The target is a ferredoxin from Bacteroidota: MHLFLCNGGSCKAKGAEESTLRIRSLLSEKGISDRVHTTITLCNGRCNDGPVVISQPDGIWFKEITADACMAFVNSYIMNGETPESIRLYKYGDAVVNTAEIKVGKAQVKKTK

The starting antibody Fv, numbered sequentially along each chain, is: VH: EVQLVESGGGLVQPKGSLKLSCAASGFTDSNPAMNWVRQAPGKGLEWVARILTSRIEGVTYYADSVKDRFTISRDDSQSMLYLQMNNLKTEDTAMYYCVRFGFQYWGQGTSVTVSS VL: DIQMTQSPASLSASVGETVTITCRASGNIYGYLAWFQQKQGKSPQLLVYNADNLADGVPSRFSGSGSGTQYSLKINSLQPEDFGSYYCQHTYDDPYTFGGGTKLEIK

All structures and outcomes here are computed predictions, untested by experiment.

The first variant pairs heavy-chain F101I with light-chain Y92S, and what happens to predicted binding is that it drops sharply. In the starting design, our reference, heavy-chain F101 in CDR-H3 rests against target N80 and E82. Light-chain Y92 in CDR-L3 lies on target M71 and hydrogen-bonds through its backbone to target K30. The variant cannot be placed on the target with confidence, so there are no new contacts to read, and either substitution could be responsible.

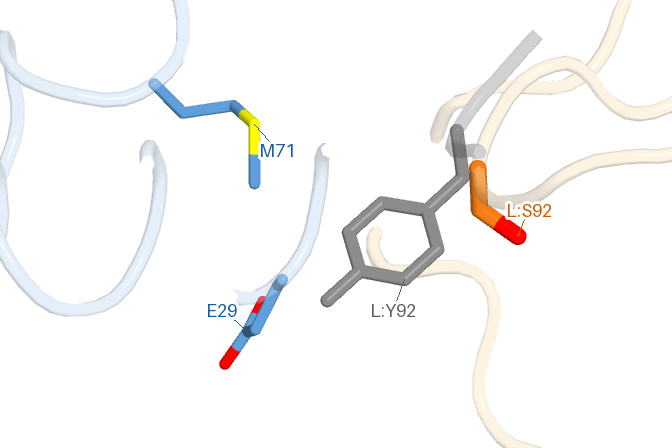
Light-chain Y92S, laid onto the earlier design's pose near target E29 and M71, with the old side chain gray, the new one orange and target residues blue. Throughout, dashed lines are the polar contacts of just the one model drawn; some don't hold up in repeat predictions, and the text doesn't count them.

Binding-wise, the heavy-chain F101E variant is predicted to be badly impaired. No reliable pose emerges, but the substitution puts a carboxylate where the ring met target N80 and E82, so repulsion from E82 is a plausible contributor.

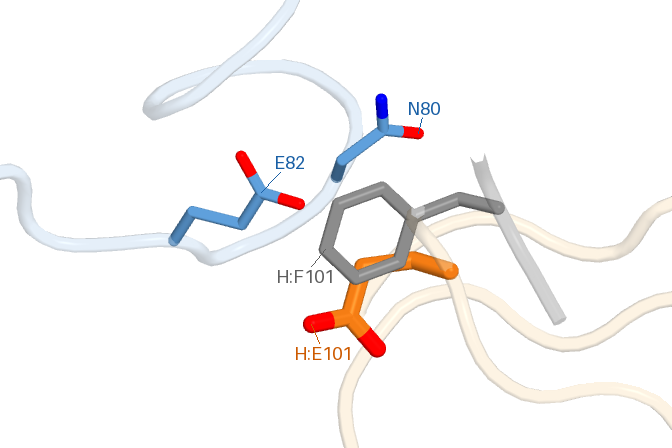
Heavy-chain F101E beside target N80 and E82.

Predicted affinity for the heavy-chain L52I variant stays about the same. Either isomer at this CDR-H2 position sits against target M79, suggesting that the methionine accepts both branching patterns. Nearby, heavy-chain I56 trades target M1 for V36 and I78, and heavy-chain R55 loses its hydrogen bond to the target G81 backbone, while light-chain Y32 gains one to the target A72 backbone. The reference keeps its leucine.

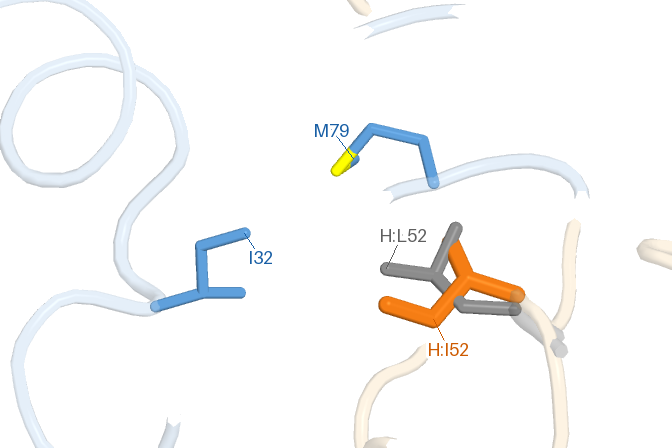
Heavy-chain L52I with target I32 and M79.

In the presence of heavy-chain F101N, modelled binding appears greatly diminished. The ring that lay against target N80 and E82 gives way to an amide, and again the complex has no dependable arrangement. Since asparagine is neutral, charge alone cannot account for the losses at this position; a polar side chain may simply be costly to bury here.

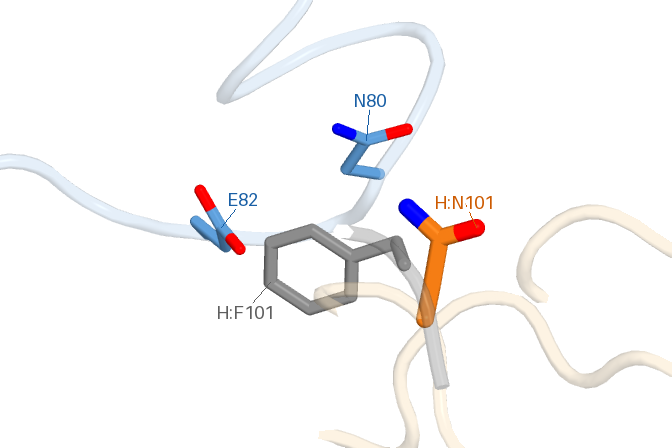
Heavy-chain F101N beside target N80 and E82.

Heavy-chain L52R makes predicted binding much weaker. Leucine contacts target M79, whereas the arginine variant finds no convincing way to dock. Given that isoleucine is tolerated, the likely reading is that this spot suits a compact hydrophobic group and cannot house a long, charged one.

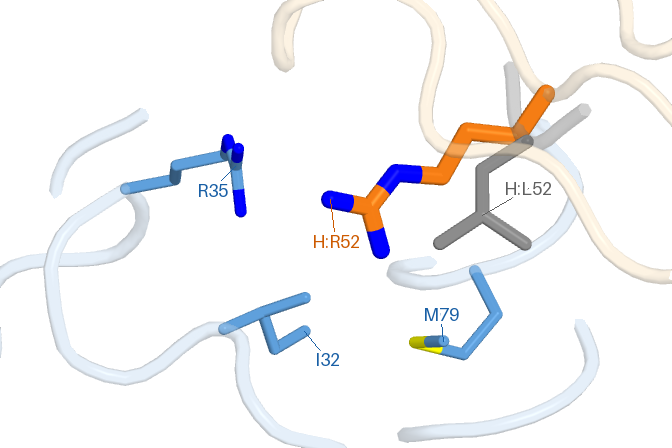
Heavy-chain L52R with target I32, R35 and M79.

With heavy-chain I56V and F101A together, what happens to predicted binding is that it goes up. In CDR-H2, valine keeps the isoleucine's contact with target M1 and releases target R35, against which heavy-chain E57 now settles. In CDR-H3, alanine still touches target N80 but no longer reaches E82. Heavy-chain R50 gains a hydrogen bond to the target M79 backbone, and heavy-chain R55 pairs backbone to backbone with target M1. Meanwhile heavy-chain T53 gives up its backbone bond to target M79 and its packing against N80 and G81.

So the ring at heavy-chain 101 is dispensable, at least alongside this valine. Perhaps a small nonpolar group lets the loops reseat in a way that isoleucine and the polar residues do not, though neither substitution can be credited alone. This variant becomes the reference.

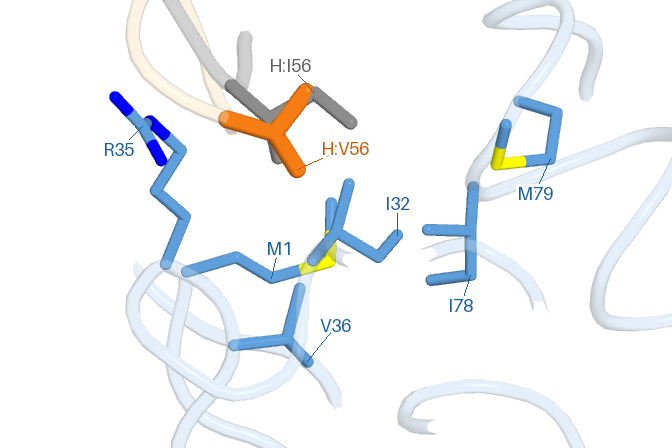
Heavy-chain I56V among target M1, I32, R35, V36, I78 and M79.

Binding-wise, the variant with light-chain Y30I and Y32R is predicted to be impaired. In the reference, both CDR-L1 tyrosines lean on target M71, and light-chain Y32 also contacts and hydrogen-bonds to target N75. The isoleucine makes no lasting contact, and the arginine only grazes target A72. Heavy-chain T53 regains its hold on target M79 and N80, but heavy-chain R50 loses its bond to the M79 backbone, and heavy-chain R55 and V56 lose contacts with target M1. Aromatic faces suit methionine, so uncovering target M71 probably contributes.

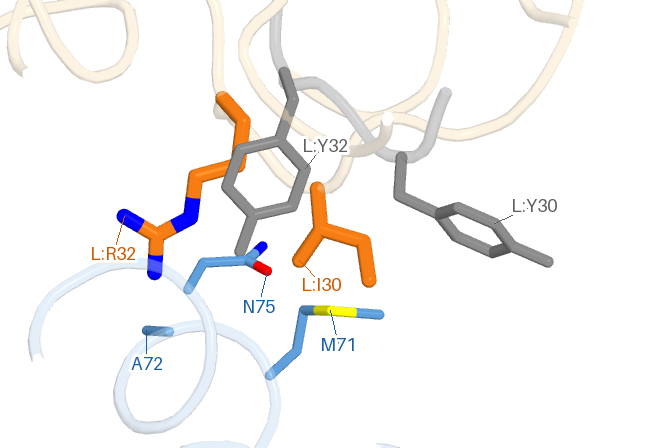
Light-chain Y30I and Y32R with target M71, A72 and N75.

Predicted affinity for the variant combining heavy-chain D29H and light-chain Y32N goes down. The CDR-H1 aspartate has no stable target contact, and histidine merely brushes target K91. The short asparagine scarcely reaches target M71 and N75, which the tyrosine covered. Also lost are the hydrogen bond from heavy-chain R50 to target N80 and the salt bridge from light-chain D93 to target K30. The missing ring is the likelier cause, although this pair does not isolate it.

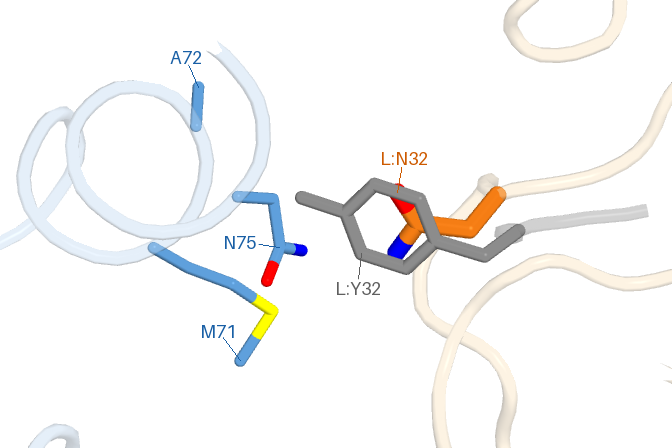
Light-chain Y32N with target M71, A72 and N75.

In the presence of heavy-chain T53K, computed binding appears diminished. The threonine only skims target N80 and G81, whereas lysine forms a salt bridge with target D58, hydrogen-bonds to the target Y77 backbone and lies against G81. These contacts look favorable and do not explain the loss. Desolvating and ordering a lysine may cost more than they return.

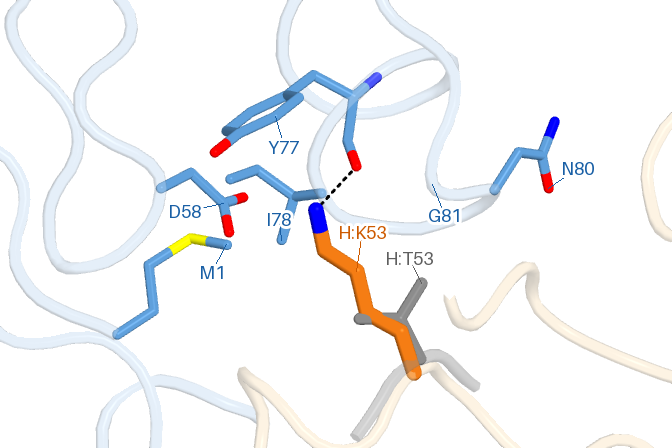
Heavy-chain T53K with target D58, Y77, N80 and G81.

Light-chain D93N makes predicted binding stronger. The CDR-L3 aspartate's salt bridge with target K30 is replaced by hydrogen bonds from asparagine to both target E29 and K30, and neighboring light-chain Y92 gains a hydrogen bond to E29. Presumably the carboxylate was attracted by the lysine but repelled by the glutamate, while a neutral amide can partner both. The substitution joins the reference.

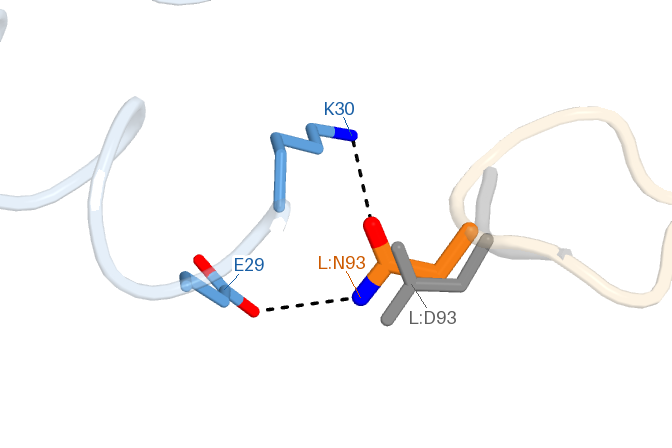
Light-chain D93N beside target E29 and K30.

When heavy-chain A33Y is combined with light-chain Y32L, what happens to predicted binding is that it falls steeply. The CDR-H1 alanine sits close against target N80, sharing a backbone-to-backbone hydrogen bond. Tyrosine loses that bond, instead bonding to the target I78 backbone and spreading over M79, N80 and G81. The light-chain leucine still touches target N75, but without the hydrogen bond or the M71 contact.

Heavy-chain R55 picks up target P57 and light-chain Y96 bonds to target N80, yet heavy-chain L52, Y61 and A101 lose their respective contacts with target M79, K30 and N80. The added bulk may be levering the interface out of register, though the light-chain substitution could share the blame.

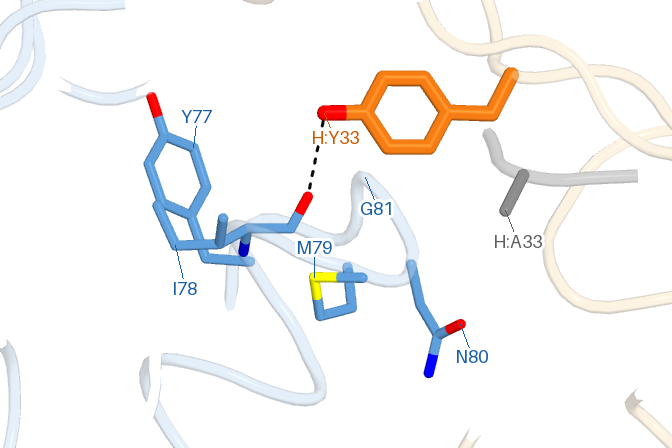
Heavy-chain A33Y along target Y77, I78, M79, N80 and G81.

Binding-wise, the light-chain Y92F variant is predicted to be essentially unchanged. Phenylalanine preserves the packing against target M71 and the backbone hydrogen bond to target K30, dropping only the bond to target E29. The hydroxyl therefore seems to add little, and the reference stays as it is.

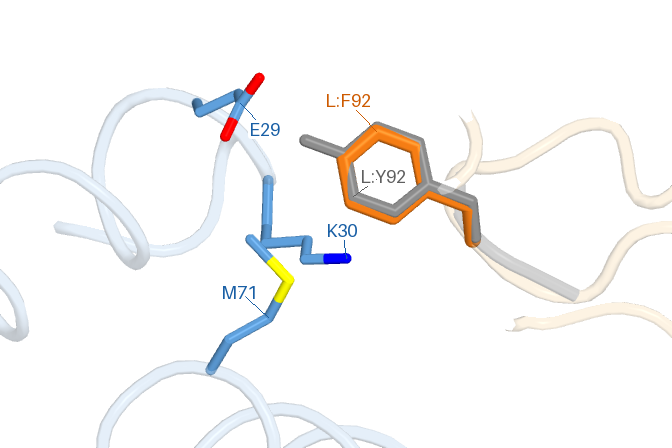
Light-chain Y92F with target E29, K30 and M71.

Predicted affinity for the light-chain Y30N variant goes down. Where tyrosine rests on target M71, asparagine hardly makes contact. The effect spreads to CDR-L3: light-chain Y92 loses its hydrogen bonds to target E29 and K30, and light-chain N93 loses its bond to K30. This lone substitution suggests that the ring both covers the methionine and steadies the adjacent loop.

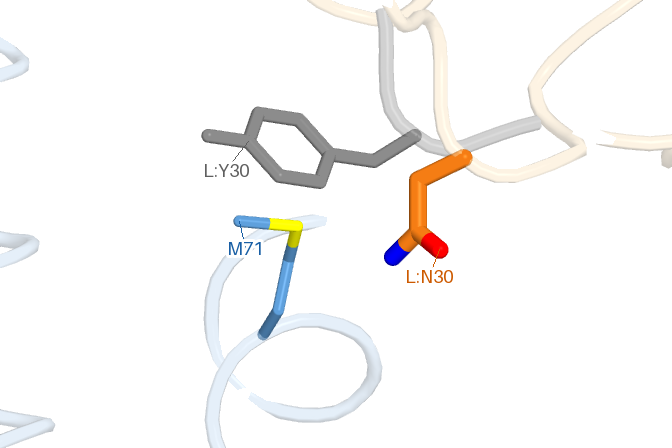
Light-chain Y30N beside target M71.

In the presence of heavy-chain P32L, modelled binding appears enhanced. The CDR-H1 proline makes only glancing contact with target N80 and G81, while leucine reaches out to lie against G81 and E82. Heavy-chain R55 also shifts, exchanging its backbone bond with target M1 for packing against M1 and Y77 and a hydrogen bond to the target Y77 backbone. Leucine probably fills space beside the target loop, and releasing the proline's backbone constraint may help too. It is carried into the reference.

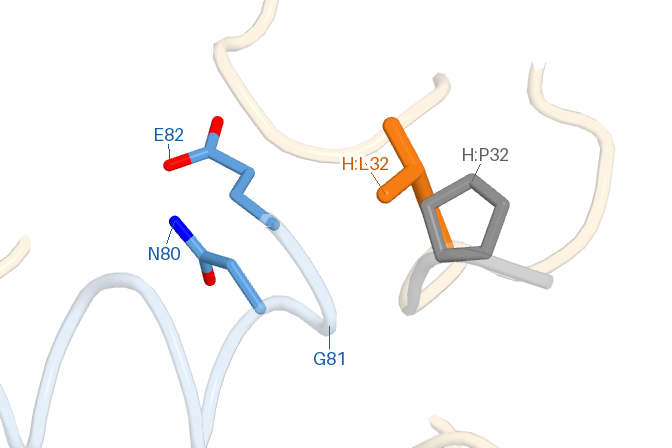
Heavy-chain P32L with target N80, G81 and E82.

Heavy-chain N31K and T53K together make predicted binding far weaker. The CDR-H1 asparagine just reaches target G81, and its replacement finds no steady partner. Heavy-chain K53 again engages target D58, Y77 and G81, where threonine made only light contact with the loop. Heavy-chain R55 gains target P57 but loses its packing against target Y77 and its bonds to the Y77 and G81 backbones, so the lysine seems to compete with it for the site.

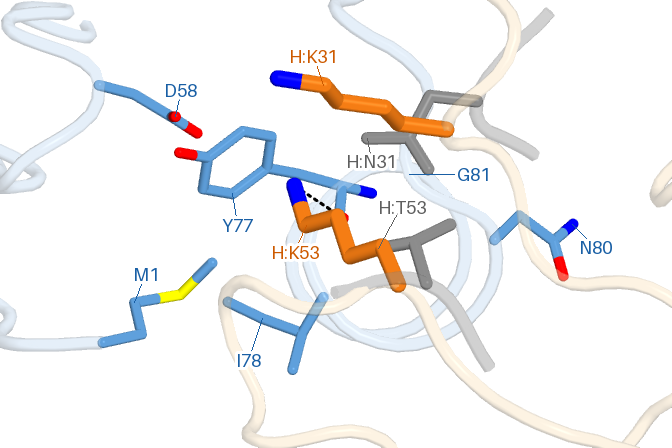
Heavy-chain N31K and T53K with target D58, Y77, N80 and G81.

With heavy-chain T53K alone on this reference, what happens to predicted binding is that it goes down. The threonine's marginal contacts give way to the same lysine interactions with target D58, Y77 and G81. Heavy-chain R55 lets go of target Y77 and stops packing against target M1, taking up a backbone bond to M1 and a contact with target P57. Crowding positive charges around target D58 could underlie all the lysine results here. The milder loss suggests that heavy-chain N31K added to the previous penalty.

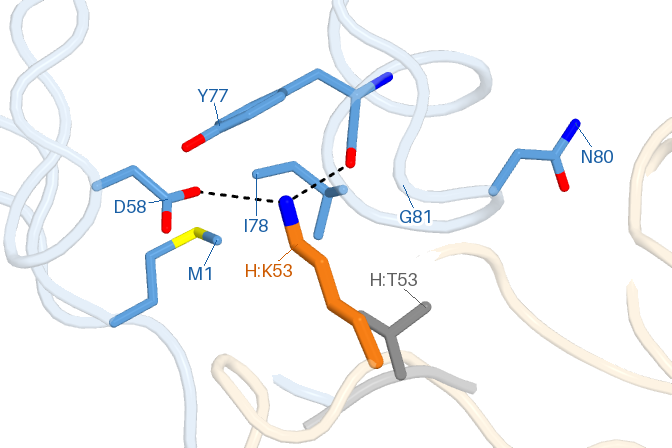
Heavy-chain T53K with target M1, D58, Y77 and G81.

The best design overall carries heavy-chain P32L, I56V and F101A with light-chain D93N. It has a confidently modelled interface and is predicted to bind far better than the start: VH: EVQLVESGGGLVQPKGSLKLSCAASGFTDSNLAMNWVRQAPGKGLEWVARILTSRVEGVTYYADSVKDRFTISRDDSQSMLYLQMNNLKTEDTAMYYCVRAGFQYWGQGTSVTVSS VL: DIQMTQSPASLSASVGETVTITCRASGNIYGYLAWFQQKQGKSPQLLVYNADNLADGVPSRFSGSGSGTQYSLKINSLQPEDFGSYYCQHTYNDPYTFGGGTKLEIK

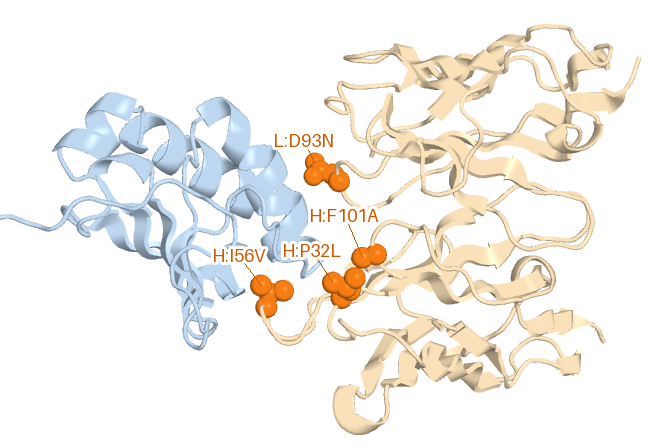
The whole final complex, with the target pale blue, the binder pale orange and the side chains that differ from the start as orange spheres.

The predictions favor a heavy chain fitted closely around the target stretch from M79 to E82. On the heavy chain, that means leucine at 32 against target G81 and E82, a small A33 pairing with the target N80 backbone, and leucine or isoleucine at 52 on target M79. Heavy-chain A101 and V56 are favored as a pair. Heavy-chain R50 bonds to target M79 and N80, heavy-chain R55 and E57 form salt bridges with target D58 and R35 respectively, and heavy-chain V59 and Y61 add packing, although none of these was varied.

On the light chain, the predictions favor aromatic rings at 30, 32 and 92 around target M71, with the hydroxyl optional at 92, and a neutral amide at 93 facing target E29 and K30. They argue against glutamate or asparagine at heavy-chain 101, arginine at heavy-chain 52, removing the CDR-L1 rings and, less certainly, bulk at heavy-chain 33. They also disfavor lysine at heavy-chain 53, however attractive its salt bridge looks.